# Designing a minibinder against Bacillaceae MutT

The target was the DNA mismatch repair protein MutT from Bacillaceae, possibly a single domain of it.

Target sequence: MSDYIGYIRNLVGKNPLIMVVAGVIVVNEKNEILLQKRSDNSEWGFPGGYMEMGESLTETAKREVYEETGLTLSSLTLLGMYSGEGYHRTLPNGDQVQLVKAMFIGREFSGEIRKDEESLDIKFFTQEEMPKLWTSHEKVWQDYLKFSGQPTIE

Starting minibinder: HHLTTPELVAILAKLEPQRDALQEELAALEAKYGPGSDHPEAVAVRARLEAVENRLNPVYKKFDKRMLNQ

Every structure and binding effect described here was computed, not measured.

## Round 1: N to S at position 57

The model suggested that S at position 57 raised affinity over the starting design, and this variant became the reference. Like N, the smaller S in the binder's second helix lay against target G6 and hydrogen-bonded to target N10. Binder K61 newly touched target D3, but the contacts did not clearly explain the gain.

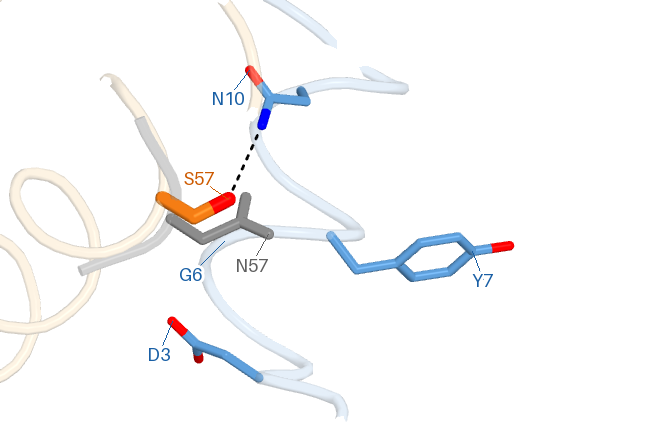
N to S at position 57 near target D3, G6 and N10, with the old side chain gray, the new one orange and target residues blue. Only one of the repeated predictions is pictured each time, with dashes for its possible hydrogen bonds; some don't hold up in repeat predictions, and the text doesn't count them.

## Round 2: D to Y at position 64

The Y64 variant was predicted to be a much stronger binder and became the reference. In the second helix, D had touched target I5 and Y50 and formed a salt bridge with R9. Y reached further, adding target M19, L91, D95 and V97 and hydrogen-bonding to R9 and D95. The ring probably filled a largely hydrophobic pocket while its hydroxyl suited the polar rim.

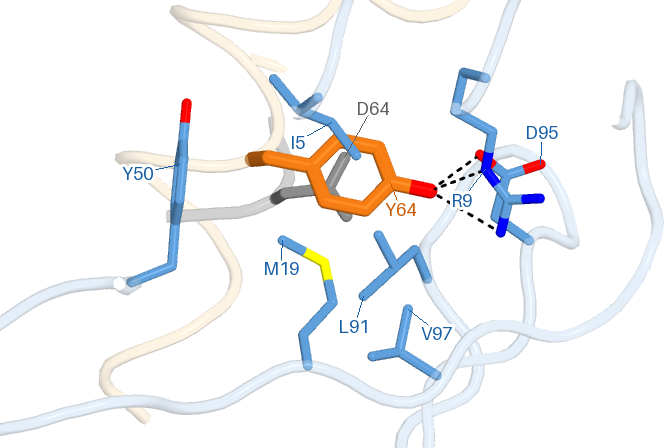
D to Y at position 64 among target I5, R9, M19, Y50, L91, D95 and V97.

## Round 3: Y to S at position 60

With S at position 60, the expected result was a loss of binding, so Y stayed. Its ring, on the second helix, had covered target I5, G6 and R9, whereas S only grazed I5. Serine was probably too small to cover this face of the target helix.

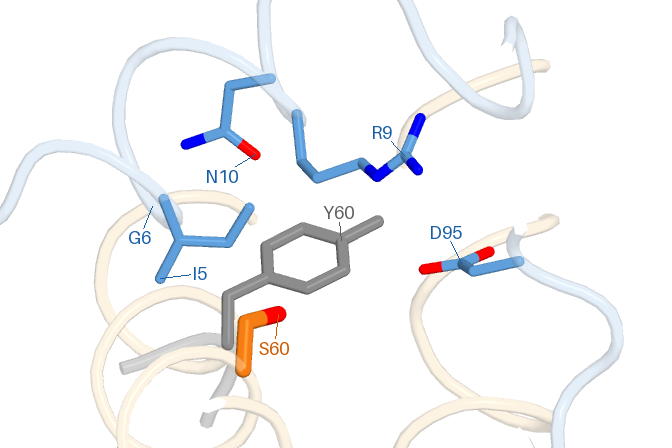
Y to S at position 60 near target I5, G6 and R9.

## Round 4: E to Q at position 53

The model put affinity with Q at position 53 about where it had been, and the reference stood. Both second-helix residues rested against target N10 and made a hydrogen bond involving backbone, an interaction that needs no charge.

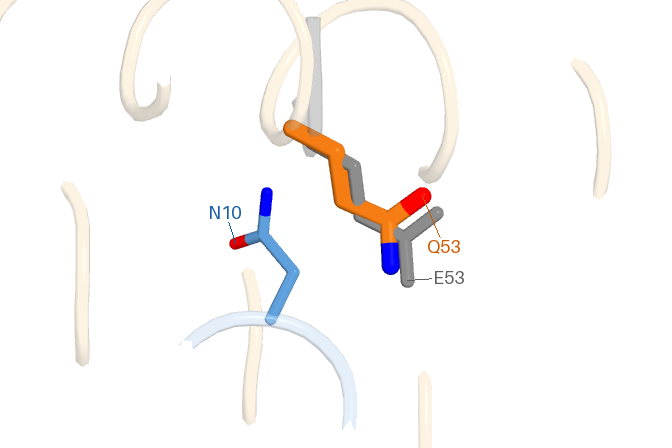
E to Q at position 53 beside target N10.

## Round 5: R to K at position 66

The K66 variant was a roughly equivalent binder in the prediction and was not kept. Near the end of the second helix, R had touched target D40 and paired with target E118. K formed its salt bridge with D40 instead, suggesting that either acidic partner would serve.

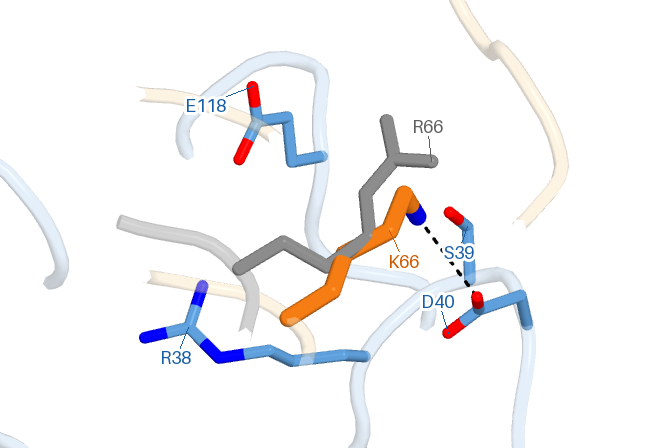
R to K at position 66 near target D40 and E118.

## Round 6: L to M at position 12, P to E at position 35, M to E at position 67

These three replacements together brought no real change in predicted binding and were set aside. Binder M12, in the first helix, touched target N93 as L had, and loop position 35 had no stable contact either way. Binder E67, in the second helix, still lay against target L91 and P92, though near the like charge of target D40.

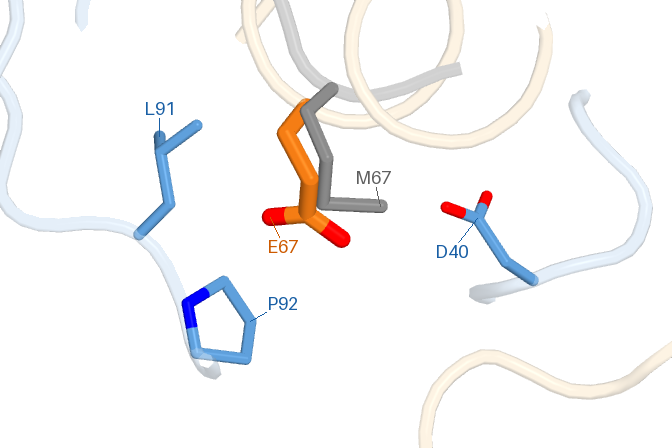
M to E at position 67 near target D40, L91 and P92.

## Round 7: L to N at position 12, Q to Y at position 23, S to I at position 57

The model suggested that this combination left affinity far lower, and it was dropped. Binder N12 added a hydrogen bond to target N93. However, binder Y23 in the first helix lost Q's bond to the backbone of target N10, and binder I57 exchanged its bond to N10 for contact with target D3 and G6. Losing polar partners around N10 was a plausible cause, although no replacement was tested alone.

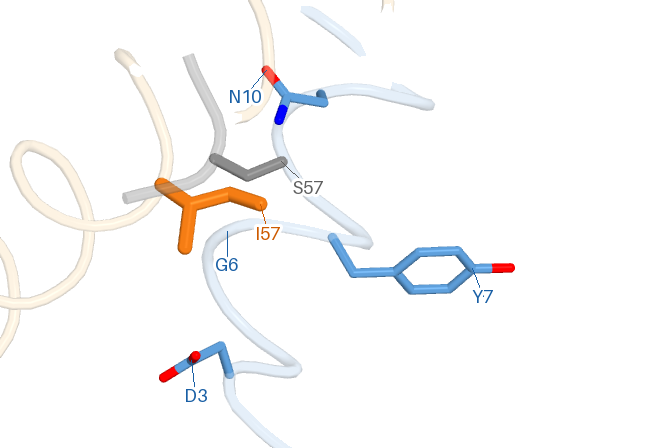
S to I at position 57 near target D3, G6 and N10.

## Round 8: M to N at position 67

The N67 variant was computed to bind about as well as the reference, which stayed. The shorter, polar side chain kept target P92 but no longer reached L91, so methionine's hydrophobic contact there appeared dispensable.

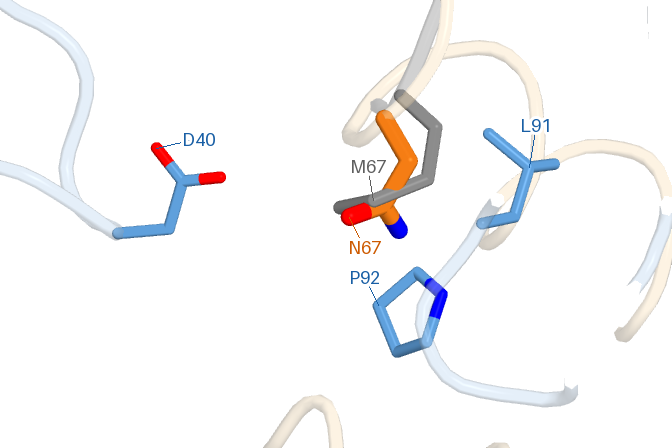
M to N at position 67 near target L91 and P92.

## Round 9: E to K at position 53

With K at position 53, essentially no change in binding was expected, and E was retained. The contact and backbone hydrogen bond with target N10 survived the charge reversal, supporting the inference that charge mattered little here.

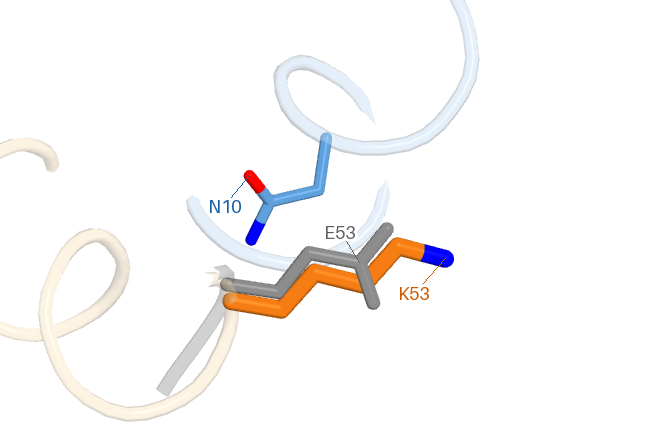
E to K at position 53 beside target N10.

## Round 10: E to N at position 16

The model indicated that N at position 16 left affinity about level, and it was not adopted. In the first helix, E had sat near the like charge of target D95, while N made no lasting contact. Any relief may have been offset elsewhere, since binder positions 53 and 57 lost their hydrogen bonds to target N10.

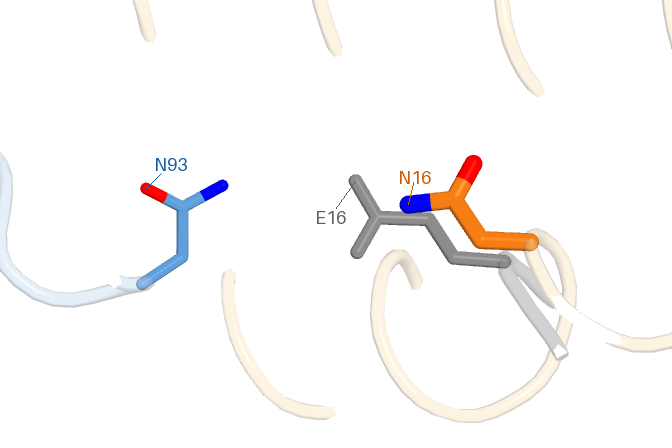
E to N at position 16 near target N93.

## Round 11: E to K at position 24, F to L at position 63, M to E at position 67

This triple variant was predicted to be a stronger binder and became the reference. Position 24, in the first helix, had no stable target contact before or after. In the second helix, L63 kept F's contacts with target L91, P92 and N93, and binder E67 kept M's with L91 and P92. The contacts did not explain the gain, and no single replacement could be credited.

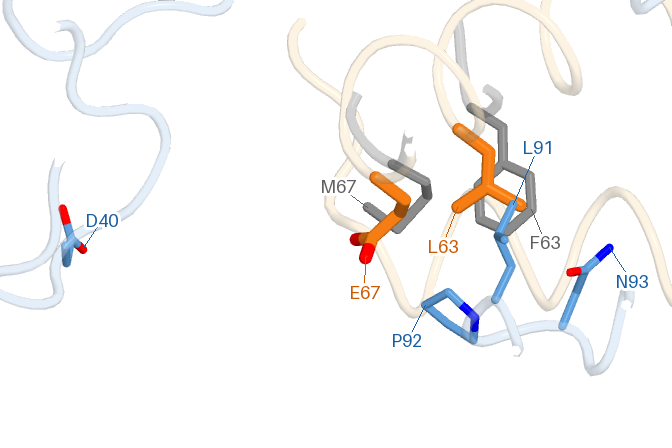
F to L at position 63 and M to E at position 67 near target L91, P92 and N93.

## Round 12: L to F at position 12, Y to R at position 64, E to R at position 67

Together these replacements produced a large loss of predicted binding and were discarded. The binder shifted on the target. Its F12 still touched target N93, and its R67 traded target L91 for R89. Binder R64 paired with target D3 but gave up M19, V97 and the hydrogen bonds to R9 and D95. A charged group probably suited that pocket poorly, though the other changes and the shift obscured its share.

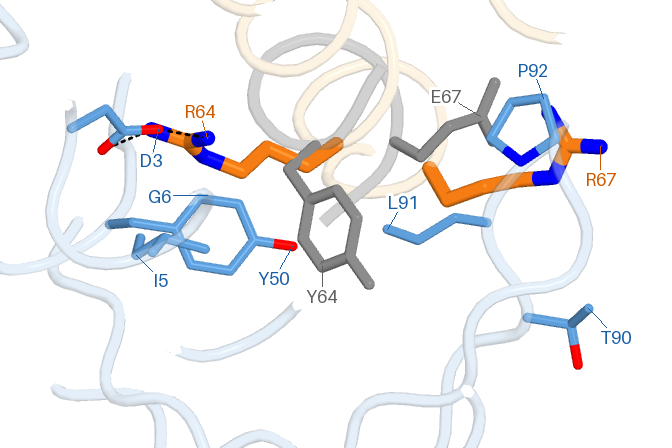
Y to R at position 64 and E to R at position 67 near target D3, I5, Y50, L91 and P92.

## Round 13: Q to S at position 70

The model suggested that S at position 70 lowered affinity, so Q remained. At the tip of the binder's tail, Q had rested on target W134 and made backbone hydrogen bonds with target R89 and S136. S kept only the R89 bond, probably because it was too short to hold the tail against W134.

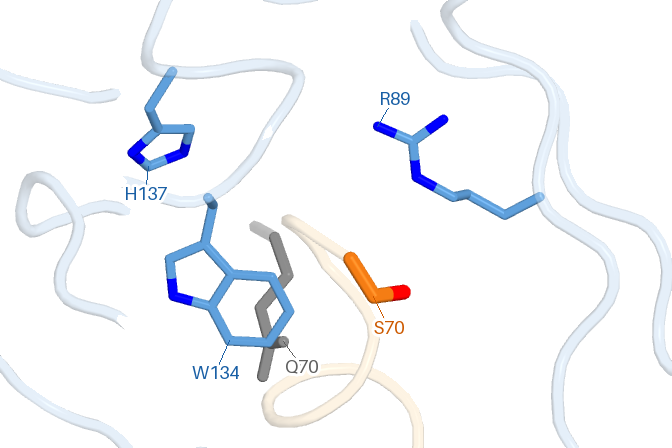
Q to S at position 70 near target R89 and W134.

## Round 14: K to R at position 61

The R61 variant was modelled as a near-equivalent binder and was not carried forward. On the second helix, K had touched target D3, and R added a salt bridge to it and contact with target I5. Those additions did not translate into a gain.

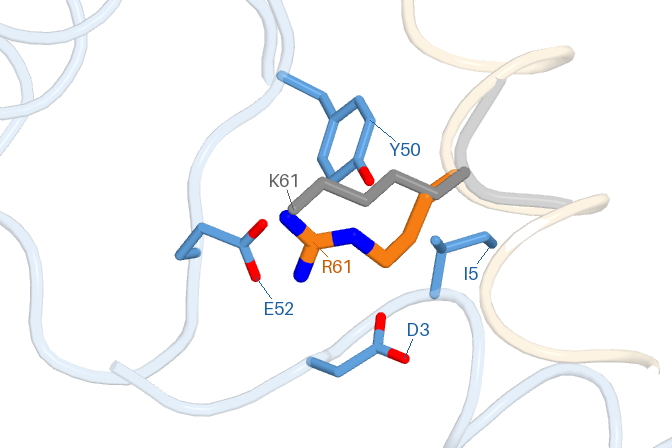
K to R at position 61 near target D3 and I5.

## Round 15: R to S at position 19, Q to T at position 23, Y to F at position 64

With these three replacements, the expected result was a large loss of binding, and the reference stood. The shorter S19 and T23 in the binder's first helix lost their hold on target R9 and N10. Binder F64 kept the hydrophobic contacts and added target L17, but had no hydroxyl to bond with R9 and D95. Each change removed hydrogen bonds, so the loss could not be assigned to one.

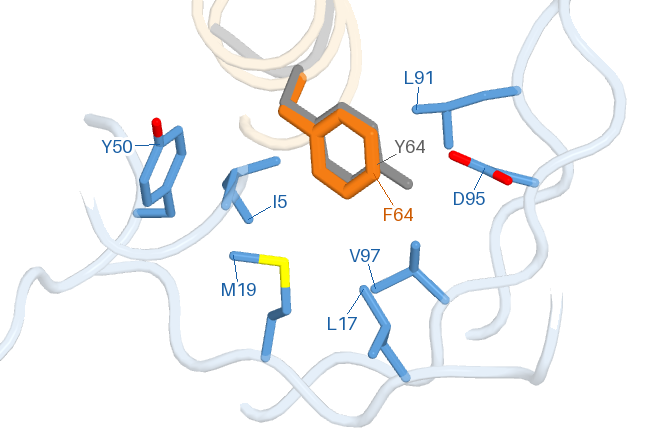
Y to F at position 64 among target I5, L17, M19, Y50, L91, D95 and V97.

## Round 16: R to N at position 19

The model put affinity lower with N at position 19, and R was kept. R had lain against target N10 and hydrogen-bonded both to it and to the backbone of target R9. N retained only the N10 bond, while binder positions 53 and 57 lost theirs. Arginine's reach probably helped hold this polar cluster together.

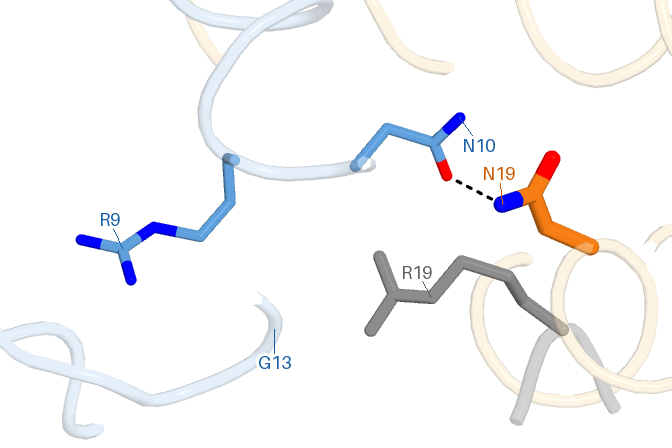
R to N at position 19 near target R9 and N10.

## Round 17: K to R at position 65

The R65 variant was predicted to bind about equally and was not retained. From the second helix, K had formed salt bridges with target E64, E67 and E68, close to the positive R38. R kept target E64 and E67, touched Y50 and neighboured the positive R63 instead. Either basic residue seemed to suit this acidic patch.

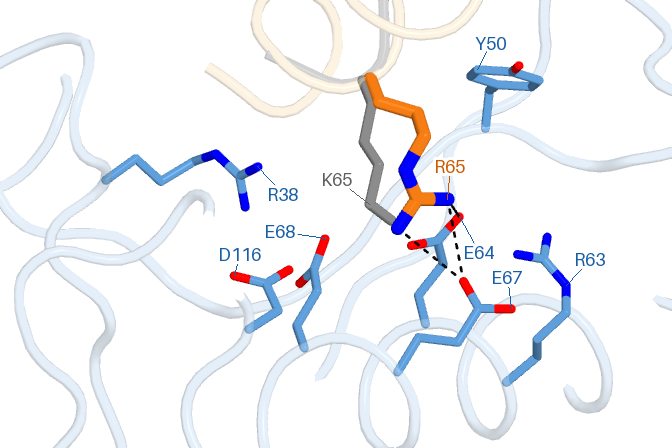
K to R at position 65 near target R38, Y50, R63, E64, E67 and E68.

## Round 18: V to L at position 9, R to N at position 19, Q to M at position 70

This combination brought a large loss of predicted binding and was dropped. Binder L9, in the first helix, touched target P92 and N93 as V had. Binder N19 again lost the bond to target R9, and binder M70 only brushed the target, giving up Q's backbone bonds and its contact with W134. The loss exceeded that from N19 alone, suggesting a further cost, most plausibly at the tail.

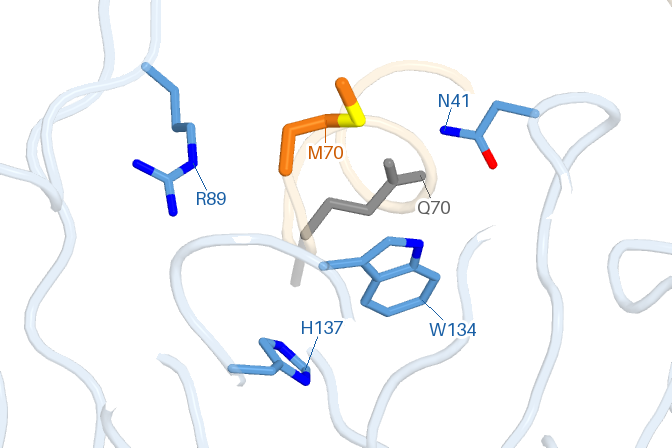
Q to M at position 70 near target N41, R89 and W134.

## The resulting design

The best design came from round 11 and was predicted to bind far better than the start, with a confidently modelled interface. It carried N to S at position 57, D to Y at position 64, E to K at position 24, F to L at position 63 and M to E at position 67.

Final sequence: HHLTTPELVAILAKLEPQRDALQKELAALEAKYGPGSDHPEAVAVRARLEAVENRLSPVYKKLYKRELNQ

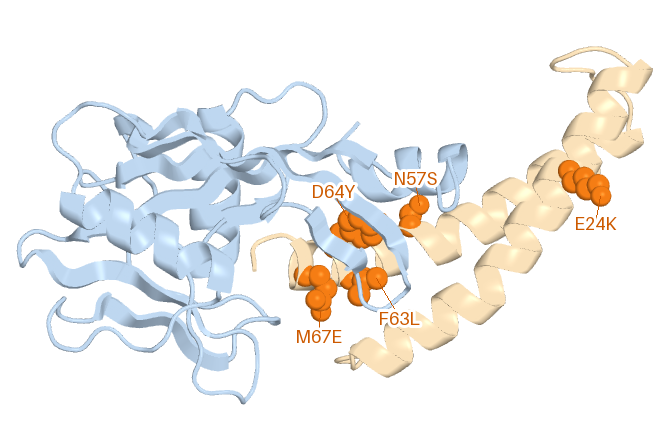
The final complex, with the target pale blue, the binder pale orange and side chains that differ from the start as orange spheres.

## What the predictions favored

Above all, the predictions favored Y at binder position 64, with its ring among target I5, M19, Y50, L91 and V97 and hydrogen bonds to R9 and D95. They also preferred a large side chain such as Y at position 60 over target I5 and R9, the long R at position 19 beside target R9 and N10, the small polar S at position 57, and Q at position 70 against target W134.

Binder Q23, L63, L68 and N69 also lined the interface, though none was varied alone. Positions 61, 65 and 66 accepted either K or R beside acidic target residues, while positions 16, 53 and 67 tolerated changes of charge.

The predictions argued against shortening the side chains at binder positions 19, 60 and 70. Less certainly, because the evidence came from combined replacements, they disfavored R or F at position 64, M at position 70, and giving up the hydrogen bonds from positions 23 and 57 to target N10 together.